# Side-chain swaps in an antibody Fv modelled against YafQ

A tryptophan projects from a helix of the bacterial mRNA interferase YafQ, offering a binder both a broad aromatic face and a hydrogen-bond donor. The binder examined here is an antibody Fv. All structures and effects on binding are inferred by computation, and none is measured.

Target sequence: MQKISISIWMLHVVELLANDKSLEPRHRDHPLTGDWKDHRDCHIKPDLVLIYRKPDAGRLQLVRLGSHSELRW

Starting Fv: VH: QITLKESGPTLVKPTQTLTLTCTVSGFSLTSNSVNWIRQPPGKALEWLGVILALGLKEYNAAFMSRLTITKDNSKNQVVLTMNNMDPVDTATYYCARNIYEDSNIRIDYWGQGTLVTVSS VL: DIQMTQSPSSLSASVGDRVTITCKASQDVYKDLAWYQQKPGKAPKLLIYDASNRQTGVPDRFSGSGYGTDFTFTISSLQPEDIATYFCQQIDLVPLTFGQGTKLEIK

Co-folded model of the target and the binder:
């Protein structure tokens, strides 16, 4: 069984998002469009991108995590 | 002045539960994170876990089955509980502030540490 | 878990010498690397964060560099009070991990 490694930066971002708090501008949190509507993009770090949704108040869904090349951005 | 201080028993018997309290001053637990880190005699530091400002916790997988970190923001206290202690858990235990600002994360203030000996 | 390997394990140098310690991470930690000084019986003291930034109050003779997996810590002119163990720490991935340390002595 393989452990999943989590960035310490991601813990801070996820805590804010899960508590419905705003992210600092450097995370460039913004909505996505097209096939990804209702999803948001934020940068954990400059080349580490989190795609997430908030379907309801207090619910956070982590959809994808990766670099720009891994996410084909 | 920012301080952290560990308190609790210094001698624990095998199989017993260790409870350590970190009392902080000079900063708020509602806006800062605290790590627990230990150092076995003569060995490298080992990170045990963190409790974040809004209450999210993360543990080192090696210890997570027997480790709990909680806090009381109004009492300025962070509590480490570690079950089923063993002689290999003998170490100096530190609490340390984790800061997330200026586009970086760093552990900038450490308590003095408390030596916990686990023996019969 | 990211393994942090320091070199050398111990080092003996004279006052005024340039001292260099290296730290290798088993995988990319970007710039999320810290250096600490620890004297016997004391808690670690943060010297360098983000690989190259000096913490407030740390003398200029201490510096760091590197990115990714290979990091270097330098004392430009060794002073008697610099006798300590020095170690690196990655602060990118959980669990946070520390190097085994380099014990520095004065000849």
């Amino acid at each position: 069984m393989q452990k999943i490694s989590i960035s310490i930066w991601m813990l801070h971002v996820v805590e804010l998002l899960a508590n419905d708090k705003s992210l600092e501008p450097r995370h460039r949190d913004h909505p996505l469009t097209g096939d990804w509507k209702d999803h948001r993009d934020c940068h954990i770090k400059p080349d580490l991108v989190l795609i997430y949704r908030k379907p309801d108040a207090g619910r956070l869904q982590l959809v994808r995590l990766g670099s720009h090349s891994e996410l084909r951005w | 002045q920012i301080t952290l201080k560990e308190s609790g028993p210094t001698l624990v018997k095998p199989t017993q539960t260790l409870t350590l309290t970190c009392t902080v001053s000079g900063f708020s637990l509602t806006s800062n994170s605290v790590n627990w880190i230990r150092q076995p005699p003569g060995k490298a530091l080992e990170w045990l876990g963190v409790i974040l400002a809004l209450g999210l916790k993360e543990y080192n997988a090696a210890f997570m089955s027997r480790l709990t970190i909680t806090k009381d923001n109004s009492k300025n206290q962070v509590v480490l509980t570690m079950n089923n202690m063993d002689p290999v858990d003998t170490a100096t235990y530190y609490c340390a502030r984790n800061i997330y600002e200026d586009s970086n994360i760093r552990i900038d203030y450490w308590g003095q540490g408390t030596l916990v000996t686990v023996s019969s | 878990d990211i393994q942090m390997t320091q070199s050398p394990s111990s080092l003996s140098a004279s006052v005024g010498d340039r001292v260099t310690i290296t730290c290798k991470a088993s995988q990319d930690v970007y710039k999320d690397l810290a250096w600490y000084q620890q004297k016997p019986g004391k808690a670690p003291k943060l010297l360098i964060y983000d690989a190259s930034n000096r913490q407030t109050g740390v003398p200029d003779r201490f510096s760091g560099s590197g990115y990714g997996t290979d990091f270097t810590f330098t004392i430009s002119s060794l002073q008697p009070e610099d006798i300590a163990t020095y170690f690196c720490q990655q602060i990118d991935l959980v669990p946070l991990t520390f190097g085994q340390g380099t014990k520095l002595e004065i000849k």

Numbering runs sequentially along each chain rather than by an antibody scheme. The prefixes H: and L: mark the heavy and light chains, and target residues carry no prefix.

Initially, the tryptophan, W9, lies against H:Y100, H:I105 and L:D32. Further along the helix, CDR-H2 covers L11 and holds E15 through backbone hydrogen bonds, while CDR-L3 pairs with the backbone of I6 and I8. Each candidate is built from and compared with the baseline, the best design so far.

## 1. H:Y100T, H:I105L and L:V94L

Together, H:Y100T, H:I105L and L:V94L are predicted to be harmless, and the baseline stands. Threonine gives up the tyrosine's packing and its hydrogen bonds to R26 and H27, while H:L105 keeps W9 but loses I8. L:L94 adds nonpolar contact with I6 and I8, which may offset these losses.

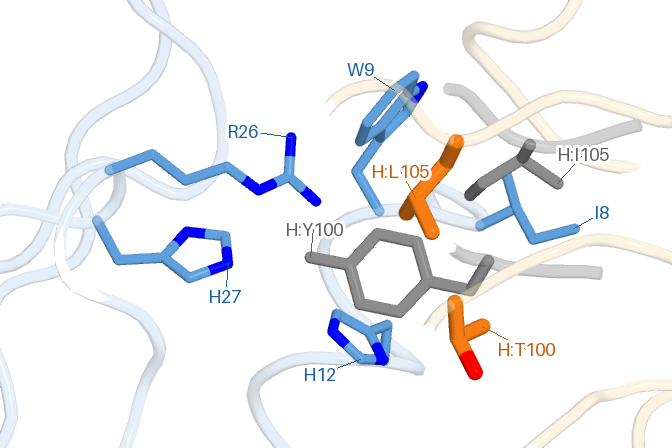
H:Y100T and H:I105L, with old side chains in gray, new ones in orange, and target I8, W9, H12, R26 and H27 in blue. The close-ups each come from a single predicted structure, whose polar contacts are dashed; some don't hold up in repeat predictions, and the text doesn't count them.

## 2. H:S33R, H:L54D and L:I91V

With H:S33R, H:L54D and L:I91V, the modelled interface deteriorates sharply. No reliable pose emerges, so the new contacts are unknown. H:L54 normally rests against E15, N19 and K21, and an aspartate there could repel E15, although the other swaps may contribute.

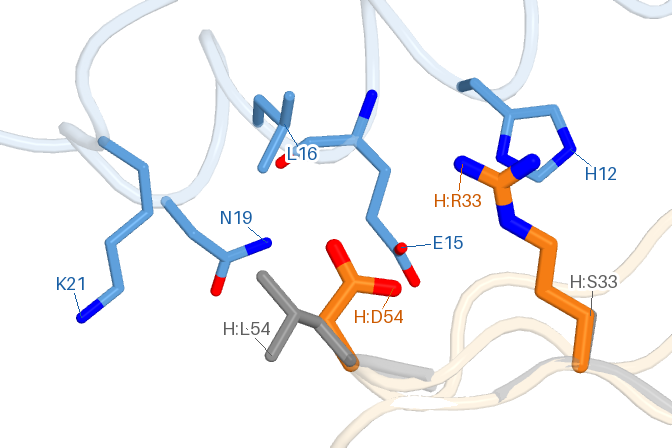
H:L54D and H:S33R, laid onto the earlier pose, near H12, E15, N19 and K21.

## 3. H:A53N and L:D92R

The pair H:A53N and L:D92R is about level with the baseline by the score and is not retained. Arginine forfeits the salt bridge to K45 and the hydrogen bond to S7, but keeps the backbone pairing with I8 and reaches L48. H:N53 adds a backbone hydrogen bond to E15, so gains and losses plausibly cancel.

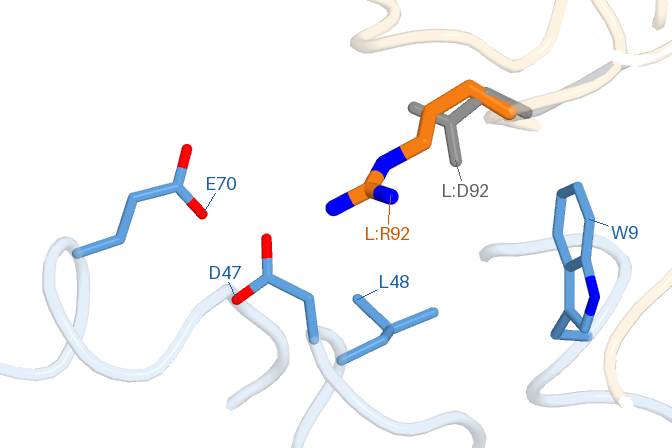
L:D92R near W9, D47, L48 and E70, with the old binder laid onto the new pose.

## 4. H:Y100F and L:D32Y

Combining H:Y100F with L:D32Y improves the modelled interface, and both swaps enter the baseline. Phenylalanine gives up the hydrogen bonds to R26 and H27 and settles against I8, W9 and H12. L:Y32 exchanges a hydrogen bond to W9 and a salt bridge to K45 for packing against both. Elsewhere, L:L96 meets I8 and L:D92 gains a hydrogen bond to S7. A more hydrophobic enclosure of I8 and W9 probably outweighs the lost polar bonds, though neither swap is tested alone.

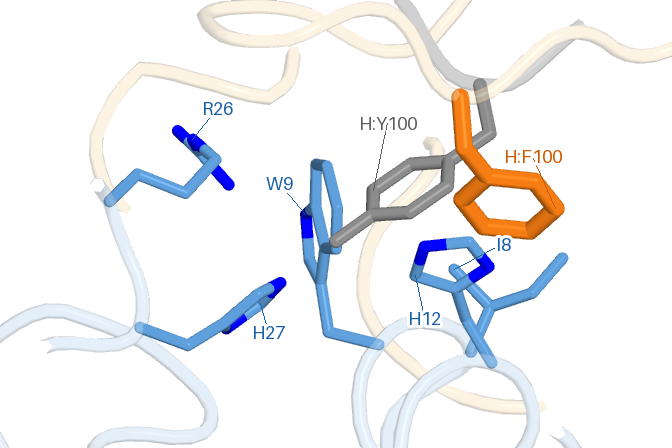
H:Y100F beside I8, W9, H12, R26 and H27.

## 5. H:L54N and H:E58M

The candidate carrying H:L54N and H:E58M is far inferior by the score. It cannot be placed on the target with confidence. In the baseline, H:L54 covers E15, N19 and K21, and H:E58 touches L11. Asparagine is neutral, so if H:54 is responsible, losing leucine's nonpolar surface is a more general explanation than charge repulsion.

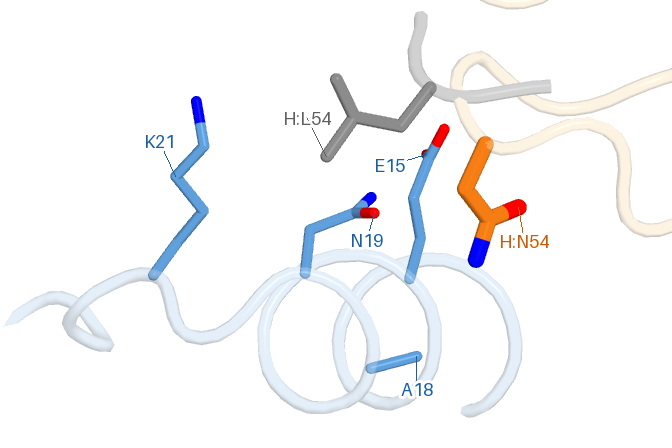
H:L54N with E15, A18, N19 and K21.

## 6. H:E58L and H:I105Y

Introducing H:E58L and H:I105Y is predicted to be harmful. H:L58 still meets L11 and H:Y105 still meets I8 and W9, but L:L96 loses contact with I8. The larger ring may crowd the space around I8, although such similar contacts explain little.

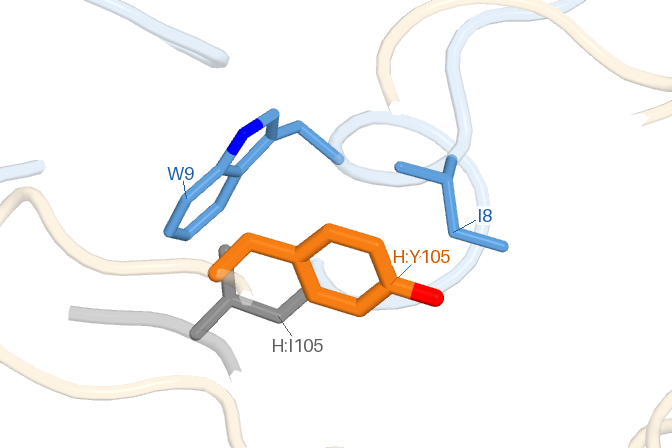
H:I105Y next to I8 and W9.

## 7. H:L54H, H:G55K and L:Y32H

Under H:L54H, H:G55K and L:Y32H, the modelled interface deteriorates. Both heavy-chain positions preserve their backbone bonds to E15, and H:H54 touches the same residues as leucine. The smaller ring of L:H32, however, only grazes W9 and K45, and L:D92 loses a hydrogen bond to S7. Poorer cover of W9 is a likely contributor.

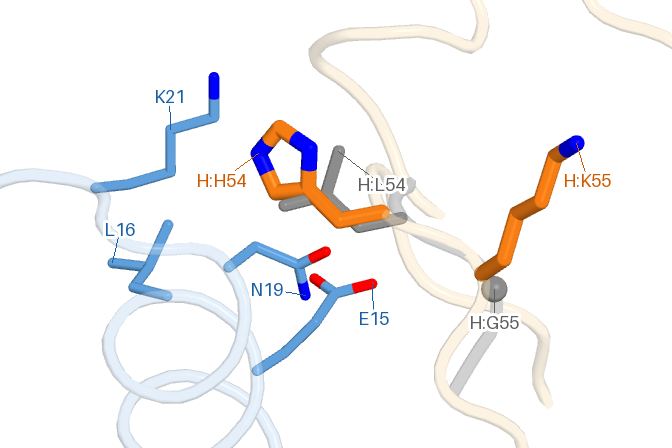
H:L54H and H:G55K alongside E15, L16, N19 and K21.

## 8. L:Y30E and L:D92Y

Swapping in L:Y30E and L:D92Y gives a candidate that is inferior by the score. L:E30 forms a salt bridge with K45, while L:Y92 trades its own bridge for a hydrogen bond and releases S7. Packing between L:Y32 and K45, and between L:L96 and I8, also disappears. Relocating the negative charge apparently does not compensate for disturbing this network.

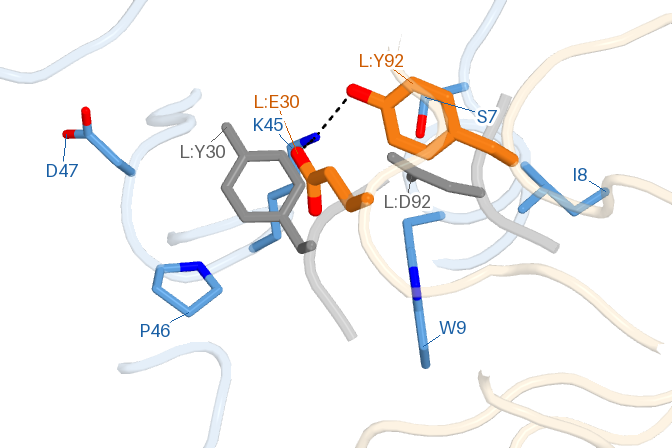
L:D92Y and L:Y30E around S7, I8, W9 and K45.

## 9. H:D102G and H:S103G

The double swap H:D102G and H:S103G is predicted to be helpful and is carried forward. The contacts do not explain why: the backbone hydrogen bond from H:D102 to R26 is lost, and both glycines merely brush the target. Glycine may let CDR-H3 adopt a less strained shape, or removing a carboxylate near E24 may ease repulsion.

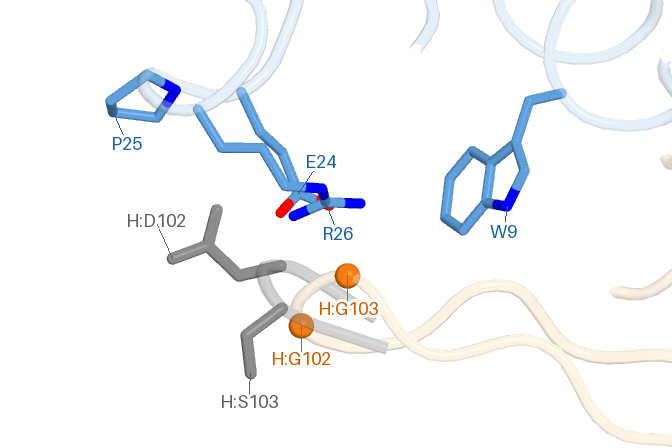
H:D102G and H:S103G near W9, E24, P25 and R26.

## 10. H:L52H, H:F100T and H:G103V

Taken together, H:L52H, H:F100T and H:G103V are predicted to be very harmful. No dependable pose results. The swaps remove a leucine that lies on L11 and E15 and a ring that spans I8, W9 and H12, and they put a branched residue in place of glycine. Since threonine at H:100 is tolerated in candidate 1, the effect probably depends on the accompanying swaps or the altered baseline.

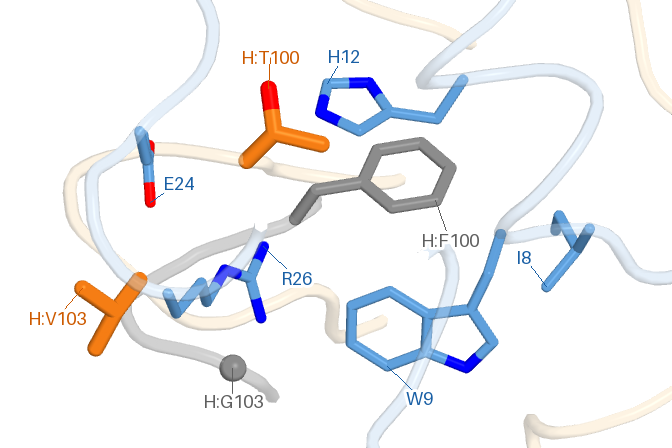
H:F100T and H:G103V with I8, W9, H12, E24 and R26.

## 11. H:L54T, L:Y32A and L:D92Y

The set H:L54T, L:Y32A and L:D92Y is greatly inferior by the score. Its placement is too uncertain to show new contacts. The old side chains supply packing around E15, aromatic cover for W9 and a salt bridge to K45, so the candidate presumably weakens several parts of the interface at once.

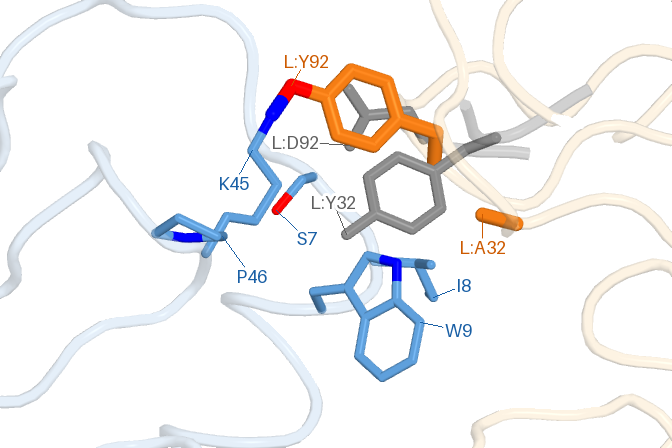
L:D92Y and L:Y32A beside S7, I8, W9, K45 and P46.

## 12. H:F100Y and L:V94Y

When H:F100Y accompanies L:V94Y, the modelled interface deteriorates. L:Y94 gains packing with I6, I8 and L11, but H:Y100 and L:L96 both lose I8, and L:D92 no longer bonds to S7. The added bulk may displace more useful contacts, and the restored hydroxyl may suit the surroundings of I8 poorly.

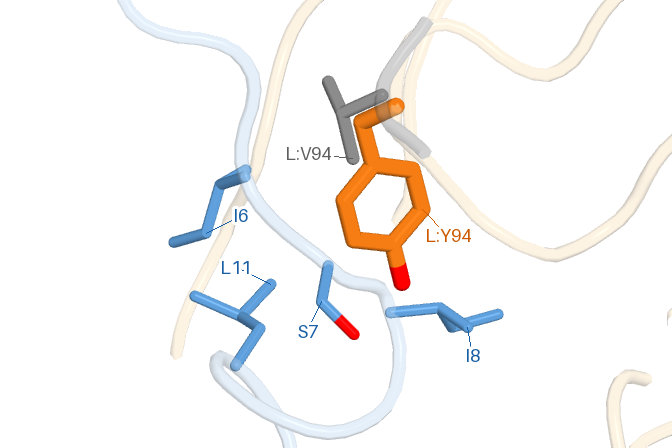
L:V94Y among I6, S7, I8 and L11.

## 13. H:E58N, H:I105V and L:Y30D

With H:E58N, H:I105V and L:Y30D, the candidate is superior by the score and becomes the baseline. H:N58 retains L11, and H:V105 retains I8 and W9. L:D30 has no stable partner, whereas the tyrosine lightly touches K45. Elsewhere, L:V94 gains packing against I6. Smaller side chains may allow a closer fit, but the contacts single out no swap as the cause.

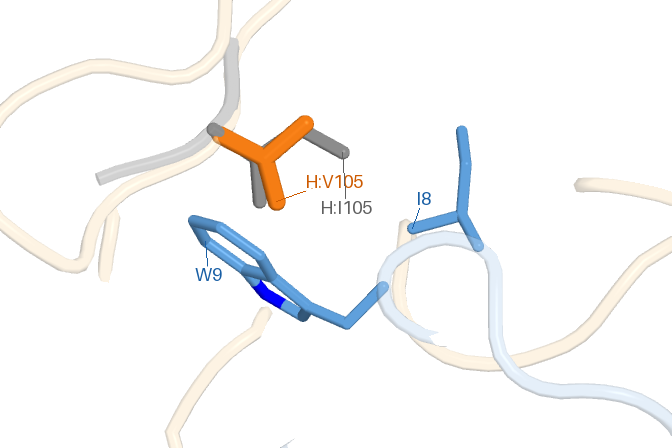
H:I105V beside I8 and W9.

## 14. H:N104A and L:I91L

After H:N104A and L:I91L, the modelled interface neither clearly improves nor deteriorates, and the baseline is kept. Before and after, H:104 only skims W9 and L:91 only skims I8. Their marginal roles probably explain the tolerance, even though L:D92 loses a hydrogen bond to S7.

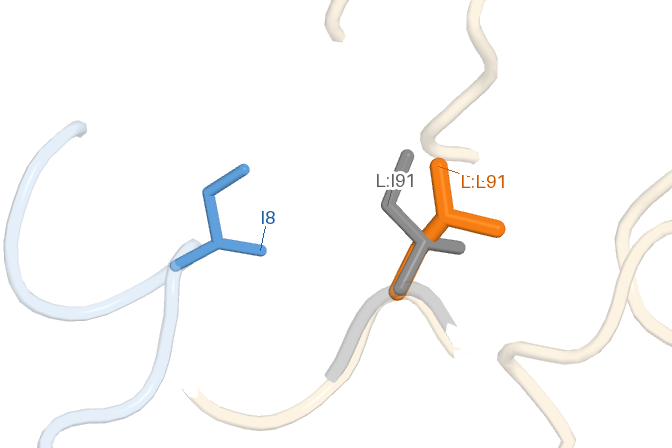
L:I91L next to I8.

## 15. H:G103F and H:V105I

Pairing H:G103F with H:V105I is predicted to be harmful. H:F103 makes new contact with R26, K45 and P46, and H:I105 meets I8 and W9 as valine does, so lost contacts cannot account for the result. Reduced loop freedom or extra bulk beside W9 may cost more than the new packing provides.

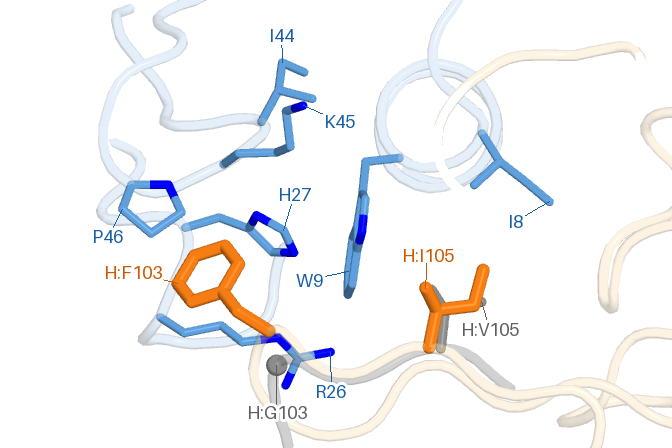
H:G103F and H:V105I with I8, W9, R26, K45 and P46.

## The resulting design and the preferences of the site

Candidate 13 is the best design overall, carrying H:E58N, H:Y100F, H:D102G, H:S103G, H:I105V, L:Y30D and L:D32Y. It is far superior to the starting Fv by the score, and its interface is predicted with moderate confidence.

Final Fv: VH: QITLKESGPTLVKPTQTLTLTCTVSGFSLTSNSVNWIRQPPGKALEWLGVILALGLKNYNAAFMSRLTITKDNSKNQVVLTMNNMDPVDTATYYCARNIFEGGNVRIDYWGQGTLVTVSS VL: DIQMTQSPSSLSASVGDRVTITCKASQDVDKYLAWYQQKPGKAPKLLIYDASNRQTGVPDRFSGSGYGTDFTFTISSLQPEDIATYFCQQIDLVPLTFGQGTKLEIK

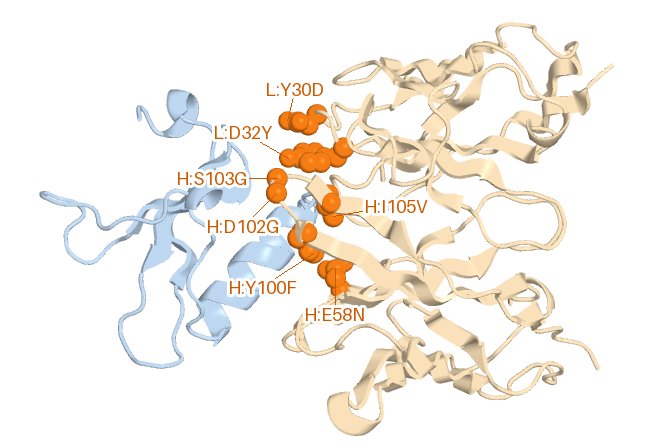
The whole final complex, with the target in pale blue, the binder in pale orange and side chains that differ from the start as orange spheres.

The predictions favor a hydrophobic enclosure of I8 and W9: phenylalanine at H:100, tyrosine at L:32 and a compact aliphatic residue at H:105, supported by L:L96. Around L11 and E15, they favor keeping the leucines at H:52, H:54 and H:56, along with the CDR-H2 backbone bonds to E15. On the other side, L:92 and L:94 pair with the target backbone. Aspartate at L:92 also engages S7 and K45, although arginine is tolerated in one combination. Glycines are preferred at H:102 and H:103.

Because the swaps come in groups, the cautions are inferences too. The predictions disfavor candidates with polar residues at H:54, histidine or alanine at L:32, tyrosine at L:92, L:94 or H:105, or bulky residues at H:103. Overall, they favor a close nonpolar fit to the helix and intact backbone hydrogen bonds over extra contacts at the rim.